User: Which surface of the target, a dual OB domain-containing protein from Pseudomonas, does this minibinder cover?

Target: MPYYYEILCLANSNKYSGRCVAGKITEGPRAGHWLRPIGTGEKHEITDRDRLYQDNSYAQKLDIIRIKFKALAAPSFQQENNVIDDETYWVKTAQATLADLENLLDHPRTLWENGNHSYSGVNDRVSTDILTQPRQTLLLIKPTNVRISVEAEGAQFGNFKRVVRAHFTYNSIDYALTVKDAEAEAYYLSQPDGEYPISANYFTISLGEAYKGEAYKLVAAIF

Starting binder: MANLLKLLGNDEKIMEALKVESKKVFAETDVYRKRDLLEELLAQTEIIYAADPLPQYQHAIEVLIDGLQDAEYDVEVADREANQ

Predicted starting complex, target first:
Amino acid sequence: MPYYYEILCLANSNKYSGRCVAGKITEGPRAGHWLRPIGTGEKHEITDRDRLYQDNSYAQKLDIIRIKFKALAAPSFQQENNVIDDETYWVKTAQATLADLENLLDHPRTLWENGNHSYSGVNDRVSTDILTQPRQTLLLIKPTNVRISVEAEGAQFGNFKRVVRAHFTYNSIDYALTVKDAEAEAYYLSQPDGEYPISANYFTISLGEAYKGEAYKLVAAIF
Amino acid sequence: MANLLKLLGNDEKIMEALKVESKKVFAETDVYRKRDLLEELLAQTEIIYAADPLPQYQHAIEVLIDGLQDAEYDVEVADREANQ
Repeated sequence: MPYYYEILCLANSNKYSGRCVAGKITEGPRAGHWLRPIGTGEKHEITDRDRLYQDNSYAQKLDIIRIKFKALAAPSFQQENNVIDDETYWVKTAQATLADLENLLDHPRTLWENGNHSYSGVNDRVSTDILTQPRQTLLLIKPTNVRISVEAEGAQFGNFKRVVRAHFTYNSIDYALTVKDAEAEAYYLSQPDGEYPISANYFTISLGEAYKGEAYKLVAAIF
Repeated sequence: MANLLKLLGNDEKIMEALKVESKKVFAETDVYRKRDLLEELLAQTEIIYAADPLPQYQHAIEVLIDGLQDAEYDVEVADREANQ
């Protein structure tokens, strides 16, 4: 039986050749809970066609969007996943402002479990050994001391693909996470390599799908 | 591609060899050859990592593994788009 949710879009991040979209439900008994629309394809990304409005514009952060769903996702630790009906347009019903986000903050003590780091990251991984049950995998937070770096982190190995990484503090814990917010990533990749201190009011942080025993924490949106 | 597993037990030489081989693999432009090279290097690098290299090399090898996996994905996307 198909069903509808209306969400305030808080993430529109790069995933394969499409997007990872997520937001908080705006009305009904689940208002304030996270929802992650996923596509019907193999890697579950939302395509540009999927997030298309009838006027041929595309869903963006801070849009309030009504979406038709056909099913809950197969069980995974990401409890928010719902499979879209990809034959139905998304409908923009309203527009949120930055001020609306303050009342939507999550207040976690930490961004999931810490202590696992990639070479260039800090507290950016979680072992799947502890991701055995469905749990919240999306968070809206207020970061402090935000610095964006752009560099080819694997250059010593000849990998010159440039990475956009956010370095920040949350609740006195340091993080360095890859930025996958599509708009922010595109902007910083158009800039020279270097470090860019910024003022940011809010981050959406996501815990992505597992790969080879670990899930990565990502900055899915910068506001 | 060289057989890097012959160097197990000598982490410094393994790291030098990984840098040499990875630079060749990342520079490869042919999609099909690059796919084959990535698979071979990733397999060897995972075995090297599982052999518990010295702590000062562990994170670098993890970055290489992450980069090789990401490159495998990019090659798969490019191949699918070329064949559609």

Reply: Mostly loops. Binder helices 1 and 3 flank the target's F157, and helix 3 also reaches target Y119, K161, Y211 and Y16. Every structure and outcome here is computed, so the effects are plausible but untested. The best design so far serves as the reference for each round.

User: What do the binder swaps S22I and Q69F do?

Reply: The calculation disfavors them. Isoleucine still touches target F157 but lacks the hydroxyl that lets S22 hydrogen-bond to its backbone. F69 leaves target Y211 for K212, E214 and Y216, and the binder docks differently. Either swap could be responsible.

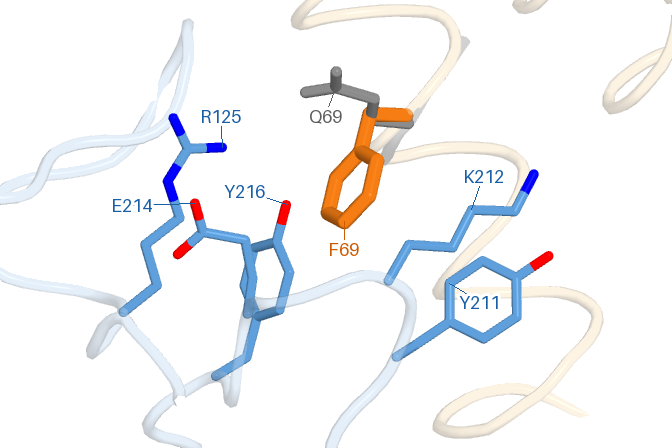
Q69F near target Y211, K212, E214 and Y216, with the old binder overlaid on the new pose (old side chain gray, new orange, target blue). Dashes in these pictures mark polar contacts in a single prediction; some don't hold up in repeat predictions, and the text doesn't count them.

User: And M15I with I65M?

Reply: The predicted effect is positive, making this the reference. Position 15 loses its contact with target F157, and neither residue at 65 touches the target consistently. Binder E76 gains contact with target Y16, but the contacts hardly explain the improvement.

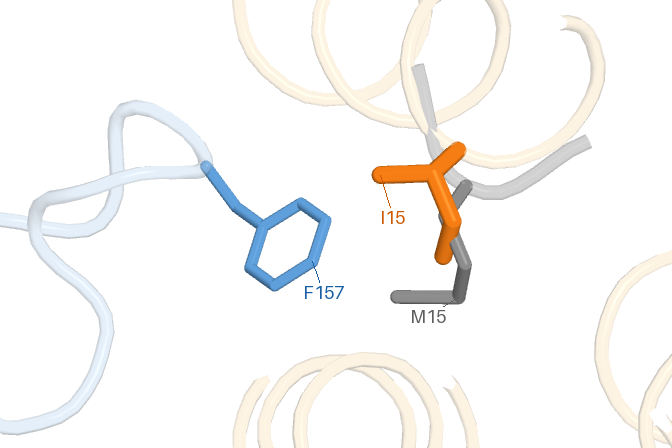
M15I with target F157.

User: What about E62Y and D70N?

Reply: They are disfavored by the calculation. Y62 hydrogen-bonds to the backbone of target H117 and Y119, but neutral N70 gives up the salt bridge to target K161. The binder moves, also losing contacts with target Y211, Y16 and E45, which may outweigh the new bonds.

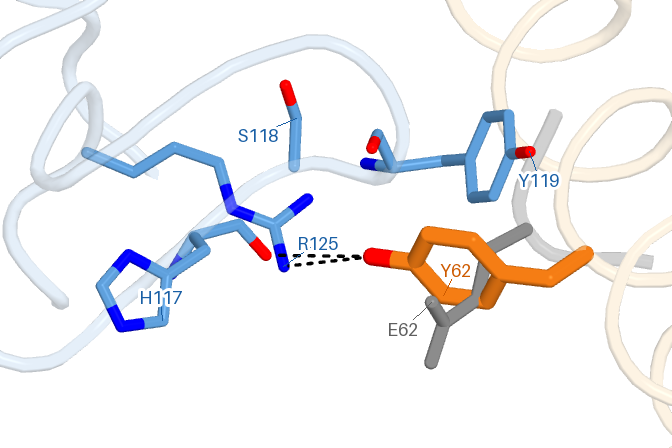
E62Y with target H117, S118, Y119 and R125.

User: How do E46M and G67D fare?

Reply: The predicted effect is strongly negative. M46 loses a faint contact with target K212. D67 puts a carboxylate beside target G154 and N159, where glycine needed no room, and binder D70 no longer rests against target K161. Crowding or an unpartnered charge could be the cost.

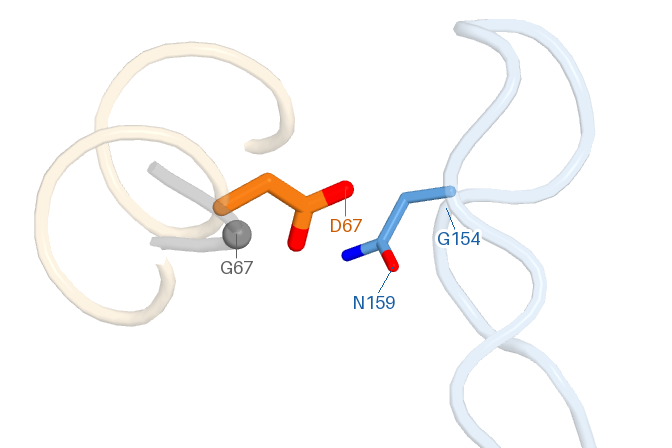
G67D with target G154 and N159.

User: What happens with V63I and R80S?

Reply: The calculation is indifferent, so the reference stays. Isoleucine keeps valine's hydrophobic contact with target Y119. S80 drops the salt bridge to target E45, while binder E76 gains a hydrogen bond to target Y16, so losses and gains may cancel.

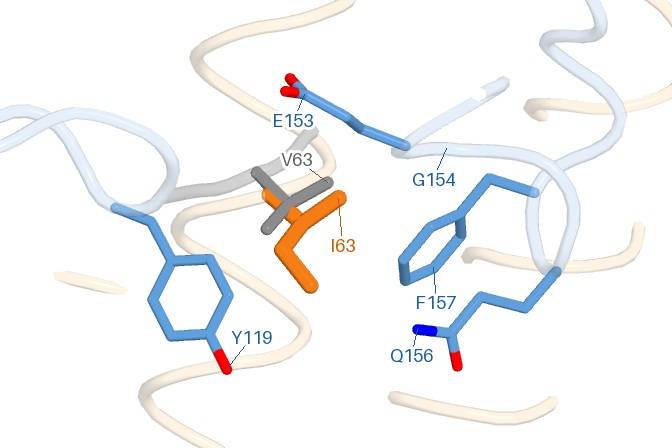
V63I with target Y119, E153, G154, Q156 and F157.

User: And I15M with D52N?

Reply: This pair is strongly favored by the calculation and becomes the reference, retaining M65. The restored M15 touches target F157 again, while loop position 52 sheds a charge without contacting the target. The binder resettles: its L18 reaches target F157, its K19 hydrogen-bonds to target Q156, and its Q58 to the backbone of target H117. A better fit around F157 is a plausible reason, though neither swap is tested alone.

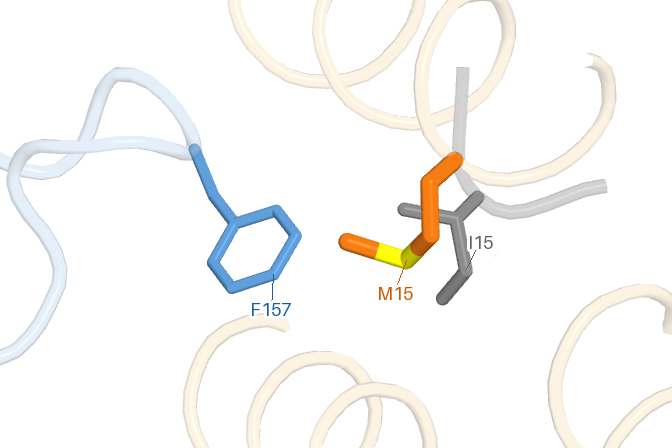
I15M with target F157.

User: What comes of Q58F and V63A?

Reply: A large negative effect is predicted. F58 cannot make glutamine's hydrogen bond to target H117. Binder V63 now nestles against target G154, F157 and N159, whereas the smaller alanine meets Y119 as the binder slides. Both swaps remove contacts, so either may matter.

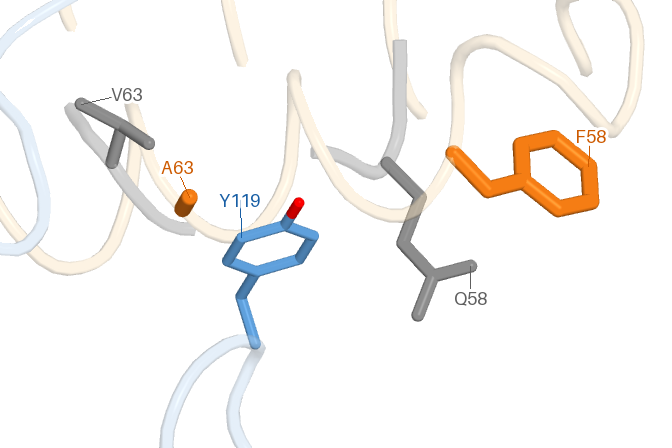
V63A and Q58F with target Y119, the old binder overlaid on the new pose.

User: Suppose V63A is paired with D66N?

Reply: The calculation strongly disfavors that too. A63 again ends up at target Y119, and N66 trades a salt bridge with target K161 for a hydrogen bond to Y216. The binder shifts, and its K19 releases target Q156. The repeated result suggests alanine is too small here, without isolating it.

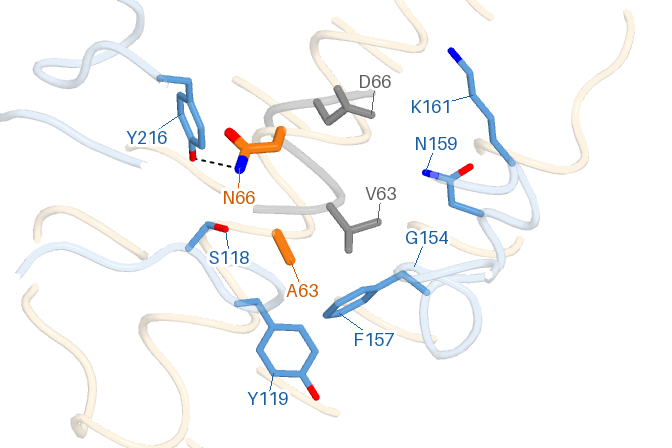
V63A and D66N with target Y119, G154, F157, N159, K161 and Y216.

User: How about H59S and Y73L?

Reply: Their predicted effect is negative. Binder H59 fits against target Y119 and F157 and hydrogen-bonds to Q156 and the E153 backbone; serine keeps only Y119. Binder Y73 touches target Y16, S17 and K43 and hydrogen-bonds to S17 and E45; leucine keeps only Y16. Both rings seem useful for combining bulk with polar groups.

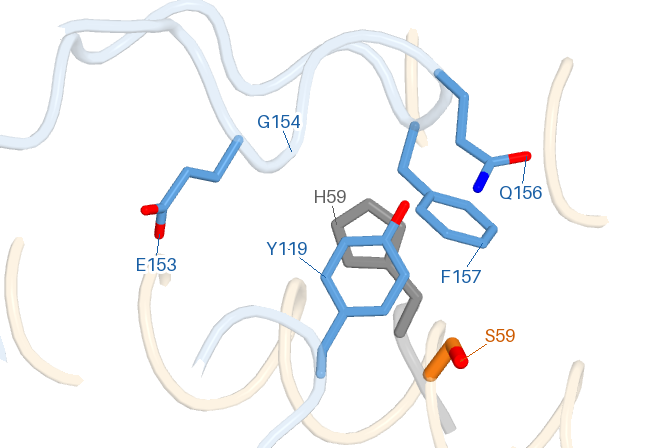
H59S with target Y119, E153, G154, Q156 and F157.

User: And E72Q with Y73H?

Reply: They are heavily disfavored by the calculation. The hydrogen bond from position 72 moves from target Y211 to K212, and H73 retains only target Y16 as the binder shifts. Histidine is aromatic and polar, but perhaps too short to replace tyrosine.

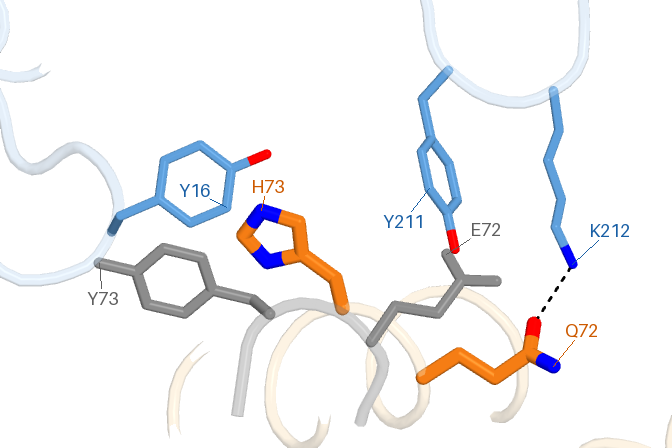
Y73H and E72Q with target Y16, Y211 and K212, the old binder overlaid on the new pose.

User: What do M65A and Q69K change?

Reply: The predicted effect is neutral, and the reference stands. A65 only grazes target Y211 and K212, which methionine lies against. K69 loses the hydrogen bond to target Y16 but still touches it and keeps the backbone bond to target Y211. Both positions appear tolerant.

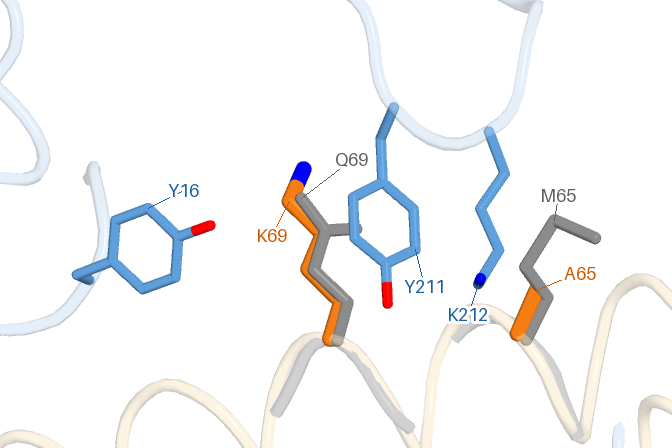
Q69K and M65A with target Y16, Y211 and K212.

User: What about K23W and H59N?

Reply: The calculation disfavors the pair. W23 spreads over target F157, G158 and F160 and bonds to the Q156 backbone, but lysine's backbone bond to F157 is gone. N59, like serine earlier, keeps only target Y119. The added bulk at 23 may not repay the loss of histidine's network.

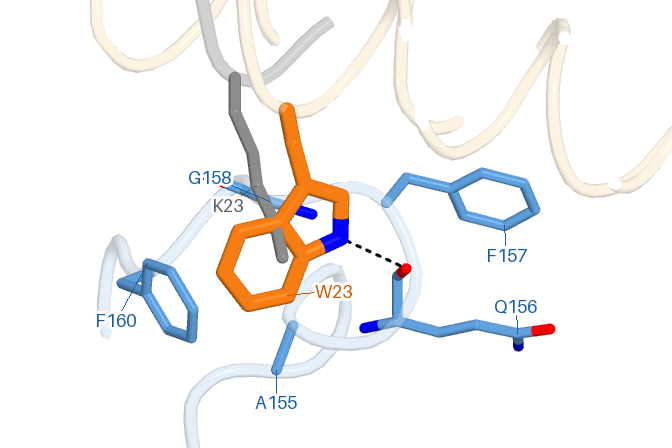
K23W with target Q156, F157, G158 and F160.

User: And K23E with F26T?

Reply: The effect is predicted to be negative. E23 loses the backbone bond to target F157, and T26 merely brushes target G158 and N159, which phenylalanine covers. Binder L18 and K19 lose contacts too, suggesting helix 1 loosens from this loop.

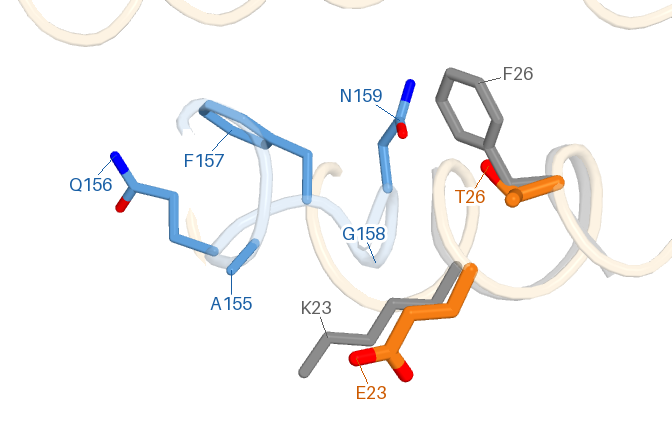
K23E and F26T with target Q156, F157, G158 and N159.

User: How do L42V and Q56R fare?

Reply: They are neither favored nor disfavored, so neither is kept. Binder L42 only skims target K212, and valine loses that touch. Glutamine and arginine at 56 are equally marginal to target F157. Both positions probably lie too far out to matter much.

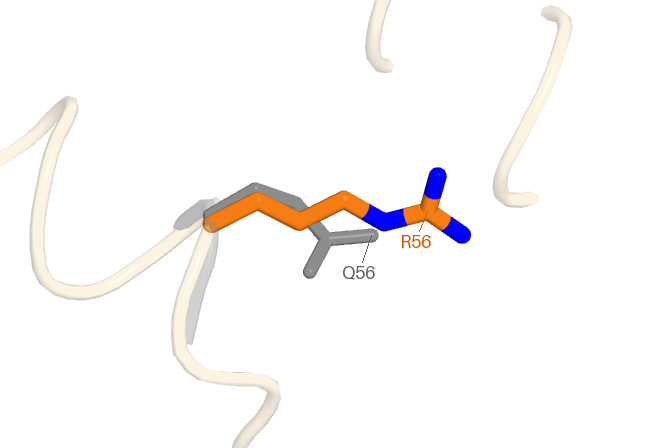
Q56R, with no target residue close enough to draw.

User: What about A60S and E62Q?

Reply: The predicted effect is strongly negative. S60 stays against target F157 and adds a hydrogen bond to Q156. Q62 loses the salt bridge to target R125 and the bond to the Y119 backbone, and the binder shifts. The missing charge, or a hydroxyl beside a hydrophobic ring, could explain it.

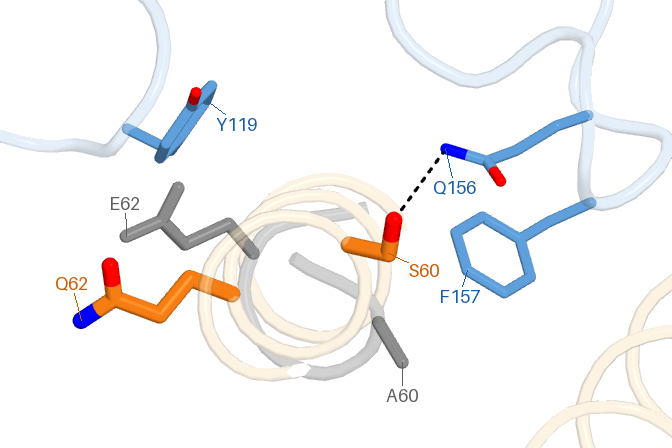
E62Q and A60S with target Y119, Q156 and F157, the old binder overlaid on the new pose.

User: Which design comes out best, and what does this target want?

Reply: The reference from round six, which differs from the start by D52N and I65M. The calculation strongly favors it over the start and models its interface confidently.

Final binder: MANLLKLLGNDEKIMEALKVESKKVFAETDVYRKRDLLEELLAQTEIIYAANPLPQYQHAIEVLMDGLQDAEYDVEVADREANQ

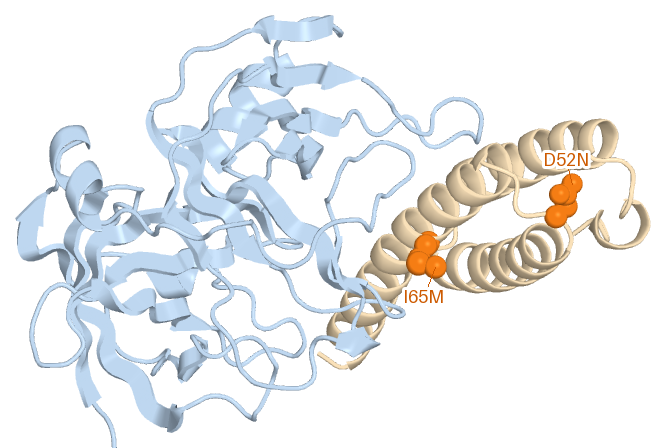
The final complex, with the target pale blue, the binder pale orange and the changed side chains as orange spheres.

The predictions favor enclosing target F157 with hydrophobic binder residues M15, L18, A60 and V63, while binder K19, S22 and K23 hydrogen-bond to that loop and F26 covers it. They favor polar rings on helix 3: H59 between target Y119 and F157, and Y73 by target Y16, S17 and E45. Acidic binder residues suit the target's positive charges, with E62 facing R125 and D66 and D70 facing K161. Binder Q58 and E72 add hydrogen bonds to target H117 and Y211.

Binder positions 42, 56 and 65 look forgiving, and 69 accepts lysine. The predictions argue against shrinking binder residues 26, 59, 63 or 73, neutralizing those acids, or putting aspartate at 67. Because the swaps come in pairs, each single-position preference remains an inference.